Student: The target is the putative trafficking protein particle complex subunit TRS31 from Encephalitozoon cuniculi.

Target sequence: MSYLVCGMIEYLMEQRSDIEADLKSIGYEVGIKLLELCNFEREVRISTLLYRATFDLLSLVSDSDRRVEKARDVDRTYLLTDSDGLFSRFISVPDEWNGLSADSIVCGMIQAALMASGYDSEVTAFPEPSENLPNRVIFQIRILDL

Starting minibinder: MSLKEKHEERKEKLRKFMAKKLGVSPDEITTQEAAMLLAMEELIAIYPDKMELIAEIFKNNFPVNPKLVDKLYEKMKKEN

Predicted structure:
């Protein structure tokens, strides 16, 4: 139950670590392993790569609806909306943890998919629940140094 | 090969990889379970001194067969 999850988060904070960064690091290594195991091919165009990240990589483990769009008026920034966050659907984070999302692991997985094709990125999870989608999450993807 | 066929092949590769690691049949593990076990393994690699706590969290909070979690835990404990 969620009490054990709270215990893990309290332990990580006691280690004086950046919990979000640690979750992203886990996701990055998982993503790299999935890409290698499943023989993912390198993509050339960024728009195709972002679509592949939603359908090829994340669809291995989640059947939730996902869509990608370019952020309006913000250069090199894309928004991936997921109707049901892969980890947050199973883990409740107490409000005192100030917006931490378990789907930061997914941020790392997305980063791995982009880096495998040579795109450095910054990916951040923003919980955006709605009436019928309590685990909806928006991943902001900012492409660095093309 | 179609995109749908590629997706199914990739799912099977993931299941087979984790099943072989744990010494079980691929029919005994779902793709989601294989992904959760992979995440558990990586978390333990970062915090090896807390592997028992991490295994308990996965058994109690994630959609993964507790017996599969135990198998991975014991394998990692021997490698430590």
């Amino acid at each position: 139950m969620s009490y054990l999850v709270c215990g893990m988060i309290e332990y990580l904070m006691e280690q004086r670590s950046d919990i979000e960064a640690d979750l992203k690091s886990i996701g990055y290594e998982v993503g790299i392993k999935l890409l290698e195991l499943c023989n993912f091919e390198r993509e050339v165009r960024i728009s195709t790569l972002l679509y592949r990240a939603t359908f090829d990589l994340l669809s291995l483990v989640s059947d939730s609806d996902r869509r990608v769009e370019k952020a309006r008026d913000v250069d090199r920034t894309y928004l991936l909306t997921d109707s049901d966050g892969l980890f947050s659907r199973f883990i409740s984070v107490p409000d005192e943890w100030n917006g931490l999302s378990a789907d930061s692991i997914v941020c790392g997985m997305i980063q791995a998919a982009l880096m495998a094709s040579g795109y450095d990125s910054e990916v951040t999870a923003f919980p955006e629940p709605s009436e019928n989608l309590p685990n909806r999450v928006i991943f902001q993807i900012r492409i660095l140094d093309l | 090969m179609s995109l749908k066929e590629k997706h199914e092949e990739r799912k099977e590769k993931l299941r087979k990889f984790m099943a072989k690691k744990l010494g079980v049949s691929p029919d005994e593990i779902t793709t989601q379970e294989a992904a959760m076990l992979l995440a558990m393994e990586e978390l333990i690699a970062i915090y090896p001194d807390k592997m028992e706590l991490i295994a308990e969290i996965f058994k109690n909070n994630f959609p993964v067969n507790p017996k599969l979690v135990d198998k991975l835990y014991e394998k990692m404990k021997k490698e430590n």

Tutor: All the structures and outcomes here are computed predictions, with no experiment behind them.

Student: What does N61L do in the binder's third helix?

Tutor: The starting design has no reliable placement on the target, so Asn61 has no contacts to name. The modelled interaction gets weaker, and the start remains the current lead. Placement is still uncertain with leucine, so contacts cannot explain the drop.

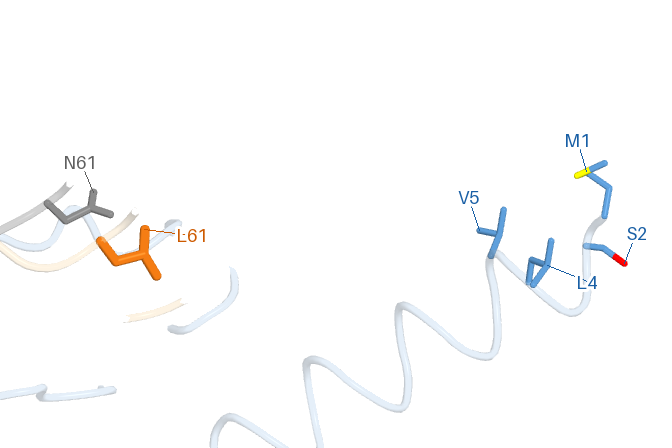
N61L near target Ser2, Leu4 and Val5, with the old side chain gray, the new one orange and target residues blue. Here and below, any dashes link polar atoms that lie close in one sampled model; only those that persist from model to model count as bonds in the text.

Student: And Y47F, in the loop after the second helix?

Tutor: Tyr47's partners are equally uncertain. Again the modelled interaction weakens, and the edit is dropped. The binder still finds no clear position, though the result suggests that tyrosine's hydroxyl is useful.

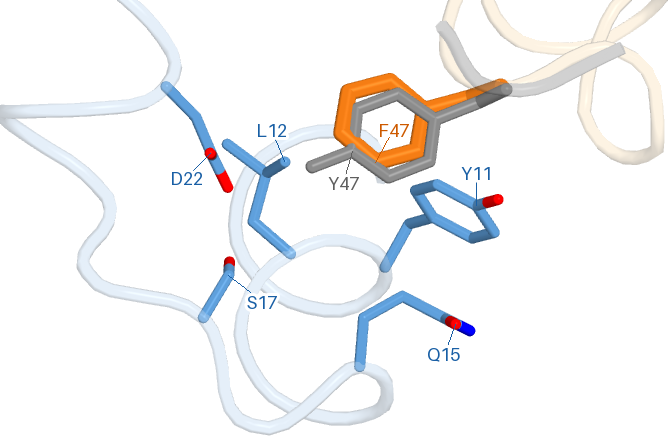
Y47F with target Tyr11, Leu12 and Asp22.

Student: What about reversing a charge in that loop with K50E?

Tutor: Lys50 has no dependable contacts either. The modelled interaction gets stronger, making this design the current lead. The binder now has a defined position, with Glu50 resting against target Tyr11 and hydrogen bonding to it. A carboxylate is a good acceptor for a tyrosine hydroxyl, which may help anchor the loop.

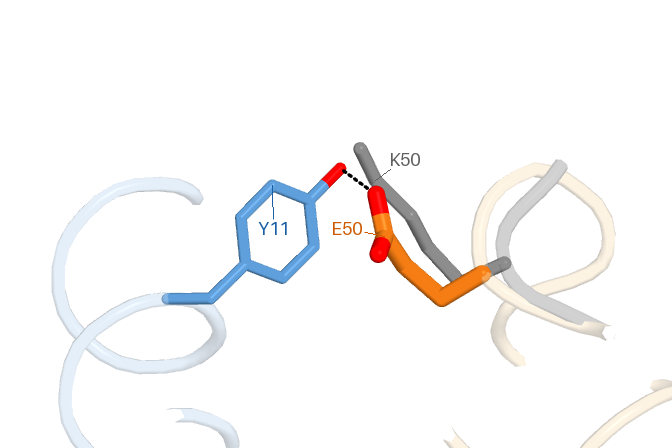
K50E with target Tyr11.

Student: With Glu50 carried forward, how does F17I fare in the first helix?

Tutor: Phe17 lies against target Leu37. Isoleucine gives a weaker modelled interaction, so phenylalanine stays. This design loses its clear placement, perhaps because the shorter, branched side chain cannot cover that leucine as the ring does.

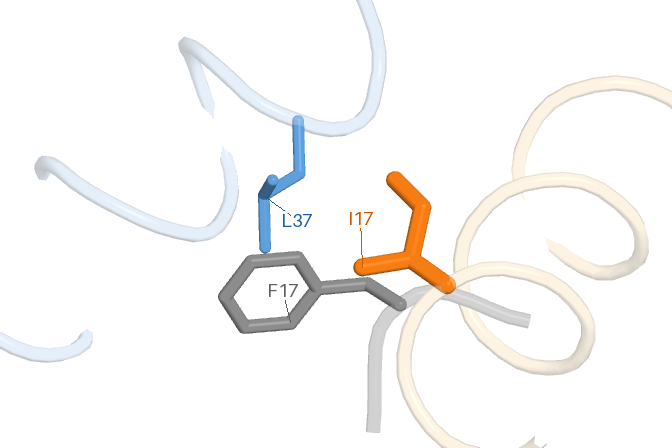
F17I with target Leu37.

Student: What happens with N61W?

Tutor: In the current lead, Asn61 hydrogen bonds to target Ser2. The edit weakens the modelled interaction and is set aside. The binder can no longer be placed reliably. Since leucine also fares worse, this spot may prefer a compact polar group to a largely hydrophobic one.

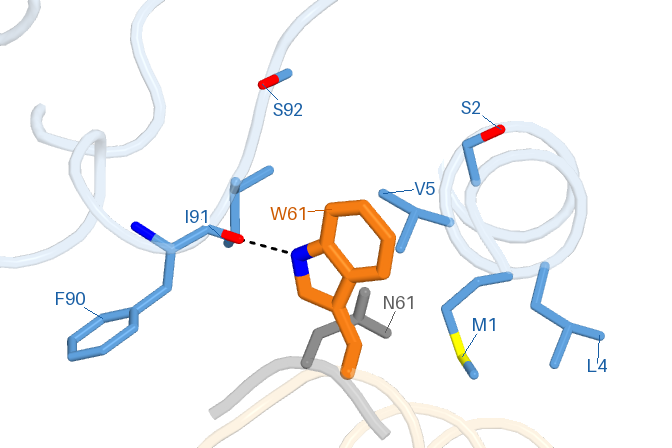
N61W with target Ser2, Leu4, Val5, Phe90 and Ile91.

Student: And F62M, in the loop next door?

Tutor: Phe62 nestles against target Phe87, Phe90 and Ile91. The modelled interaction is essentially unchanged, and the current lead stands. Methionine reaches the same residues, while some contacts elsewhere come and go. This patch probably needs hydrophobic bulk more than an aromatic ring as such.

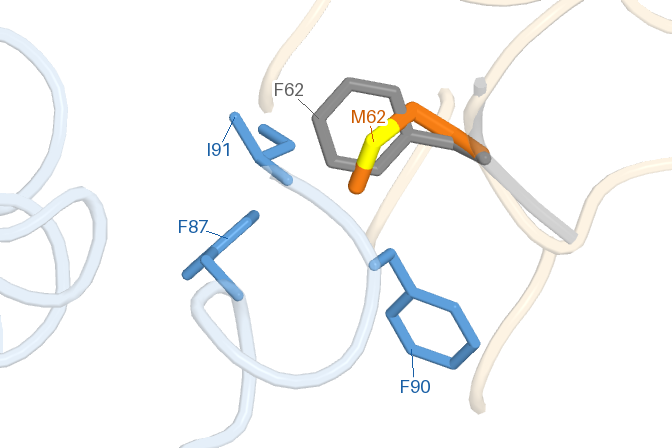
F62M with target Phe87, Phe90 and Ile91.

Student: How about N61H, again replacing the asparagine that bonds to target Ser2?

Tutor: The modelled interaction holds about level, so Asn61 stays. Histidine keeps the hydrogen bond and also leans on target Ser2, Leu4 and Val5. Alongside leucine and tryptophan, this suggests that a suitable polar partner for the serine matters more than extra packing.

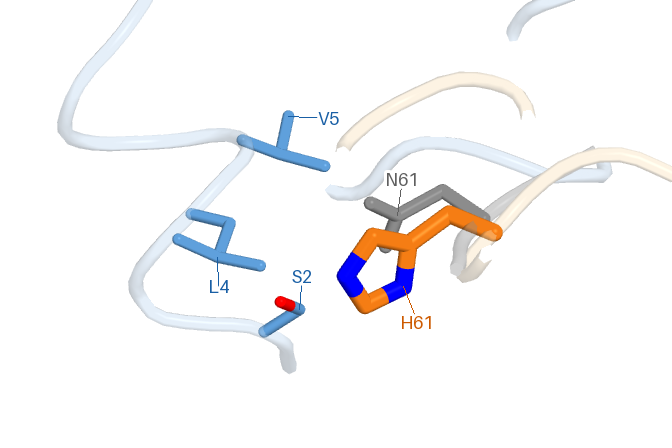
N61H with target Ser2, Leu4 and Val5.

Student: What does L3K do, near the beginning of the first helix?

Tutor: Leu3 makes no consistent contact with the target. The modelled interaction strengthens, and this design becomes the current lead. Lys3 has no regular partner in this design either. Elsewhere, binder Arg10 meets target Leu60 and binder Asn61 meets target Met1, while binder Met36 leaves target Leu86. Lysine may suit an exposed position better, but the contacts offer no direct explanation.

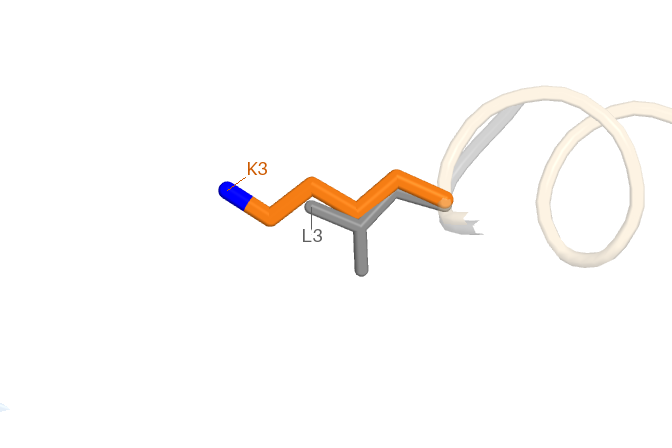
L3K, with no target residue close enough to be drawn.

Student: Keeping Lys3 and Glu50, what follows from E42Q in the second helix?

Tutor: Glu42 touches target Ile26, Glu29 and Val30, and forms a salt bridge with target Lys33, though it sits near Glu29's like charge. The result is a weaker modelled interaction, so glutamate is retained. Gln42 lies against target Glu29, Val30 and Lys33, without the salt bridge or the Ile26 contact. Those losses seem to outweigh any relief from repulsion, although other contacts shift too.

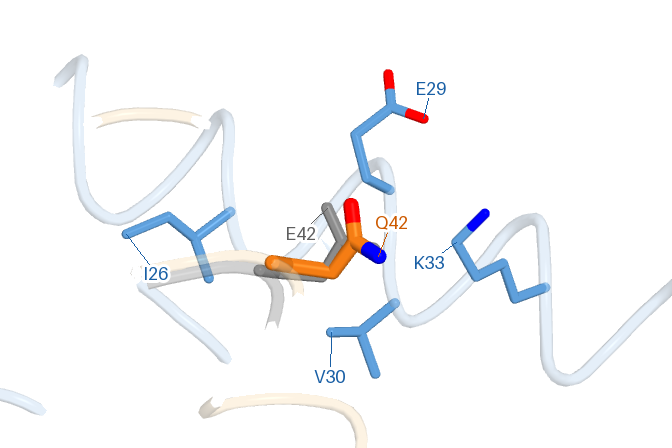
E42Q with target Ile26, Glu29, Val30 and Lys33.

Student: And K11V, in the first helix?

Tutor: Lys11 only grazes target Ser59 and Leu60. The modelled interaction becomes much stronger, and this design takes over as the current lead. Val11 itself merely brushes target Leu60. However, binder Thr31 gains a hydrogen bond to that leucine's backbone and binder Met36 regains target Leu86. Some contacts disappear, including binder His7's hydrogen bond to the backbone of target Ser59. A smaller, uncharged side chain may let the helices settle differently, but its own contact does not explain so large a gain.

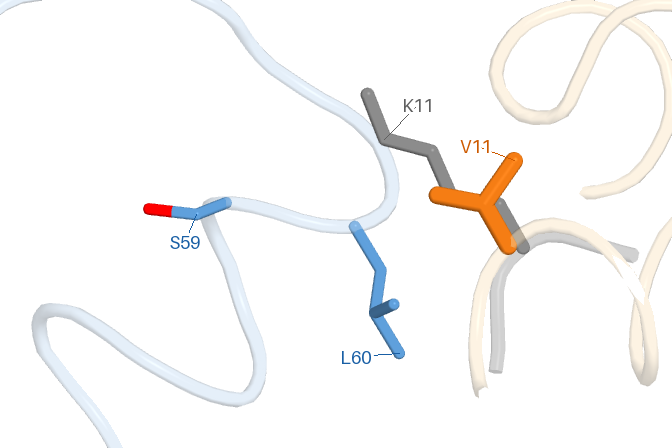
K11V with target Ser59 and Leu60.

Student: With Val11 included, what about K13L on the same helix?

Tutor: Lys13 makes only glancing contact with target Leu37, Cys38 and Asn39. Leucine makes the modelled interaction far weaker and is not kept. It does press against target Cys38, but binder Ala39, Glu42 and Tyr47 lose packing with target Phe87, Ile26 and Asp22, respectively. Binder Lys6 also approaches the like charge of target Arg52. Despite some new contacts, the overall fit may be poorer.

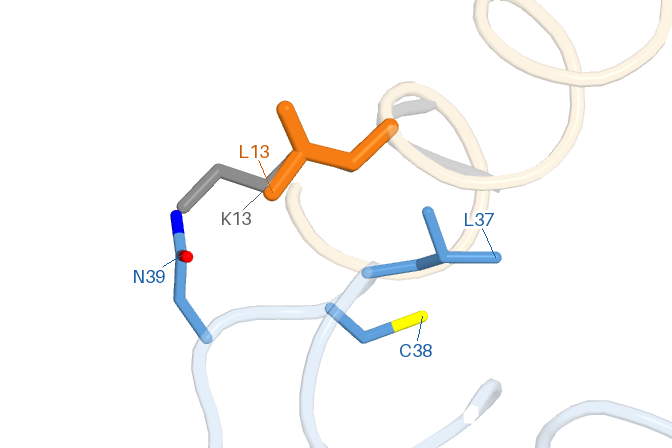
K13L with target Leu37, Cys38 and Asn39.

Student: How does M36S fare in the second helix?

Tutor: Met36 stretches across target Leu86, Phe87 and Phe90. The modelled interaction gets weaker, leaving the current lead in place. Serine scarcely reaches target Phe87 and misses the others. It is probably too short and polar to cover this hydrophobic patch.

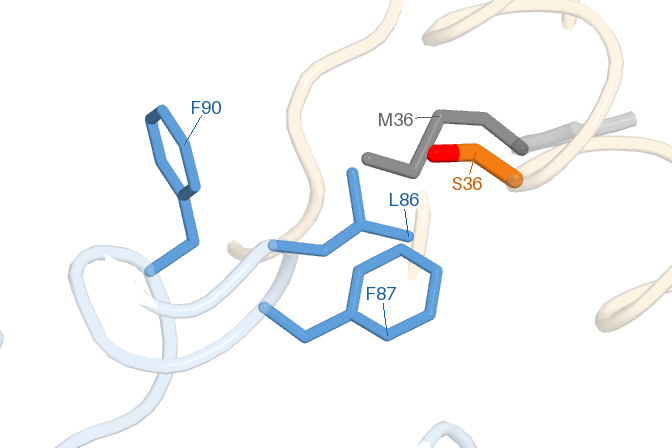
M36S with target Leu86, Phe87 and Phe90.

Student: What about N60I in the third helix?

Tutor: Asn60 just skims target Leu4. There is no appreciable change in the modelled interaction, so the edit is not adopted. Isoleucine touches that leucine just as lightly, while binder Glu56 gains contact with it and binder Leu53 loses it. Position 60 seems too peripheral for added hydrophobicity to help.

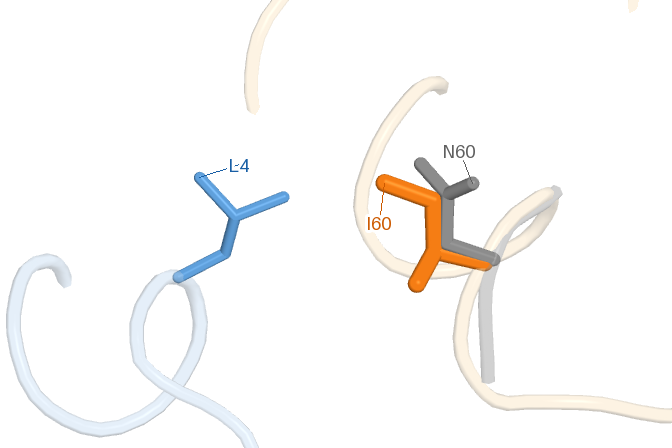
N60I with target Leu4.

Student: And Y47Q?

Tutor: In the current lead, Tyr47 sits against target Met8, Leu12 and Asp22, and hydrogen bonds to that aspartate. The modelled interaction weakens sharply, so tyrosine stays. With glutamine, the binder has no trustworthy placement. Phenylalanine also does worse, albeit in the starting design, so both the ring and its hydroxyl probably contribute.

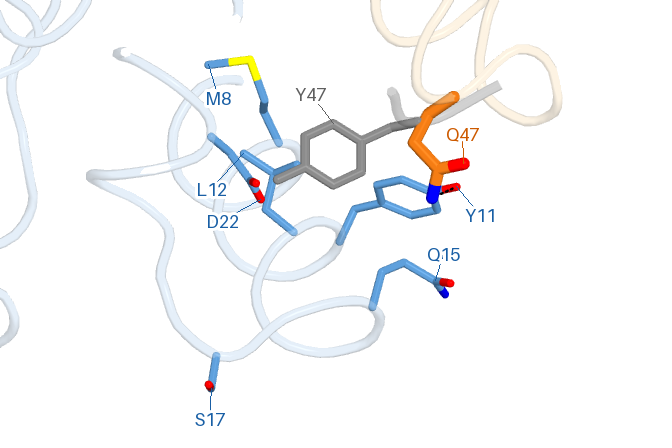
Y47Q with target Met8, Tyr11, Leu12 and Asp22.

Student: Which design comes out best overall?

Tutor: The one carrying K50E, L3K and K11V, whose modelled interaction is far stronger than the start's and whose interface is confidently predicted.

Its sequence: MSKKEKHEERVEKLRKFMAKKLGVSPDEITTQEAAMLLAMEELIAIYPDEMELIAEIFKNNFPVNPKLVDKLYEKMKKEN

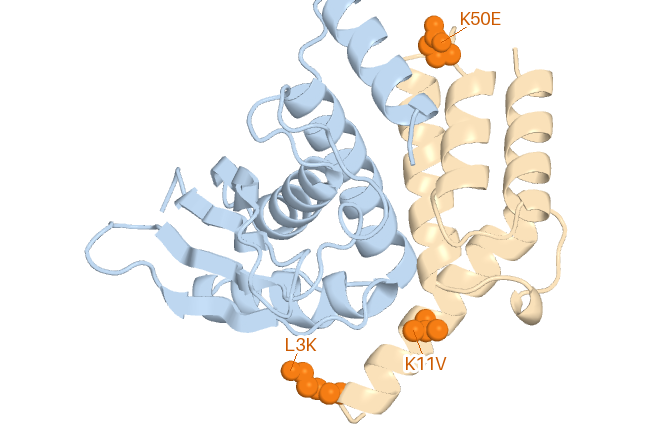
The whole final complex, with the target pale blue, the binder pale orange and the side chains from L3K, K11V and K50E as orange spheres.

Student: So what does this target want from a binder?

Tutor: The predictions favor broad hydrophobic coverage with well-placed polar partners. The target loop containing Phe87 and Phe90 takes substantial nonpolar side chains: methionine at binder position 36, and phenylalanine or methionine at 62. Binder Phe17 covers target Leu37. Binder Leu53, Ile54 and Ile57 gather around target Met8, and binder Leu43 and Ile46 meet target Ile26, though no edit tests these positions.

For the polar partners, they favor binder Tyr47 for target Asp22, Glu50 for target Tyr11, and asparagine or histidine at 61 for target Ser2. Glutamate is preferred to glutamine at 42, although its salt bridge is not evident in the final model. In the binder's first helix, they favor Val11, probably for indirect reasons, and Lys3, which hydrogen bonds to target Tyr51 in the final design.

The predictions argue against shrinking binder Phe17 or Met36, removing Tyr47's ring or hydroxyl, and putting leucine at 13 or leucine or tryptophan at 61. An added local contact appears to help only if the rest of the interface keeps its fit.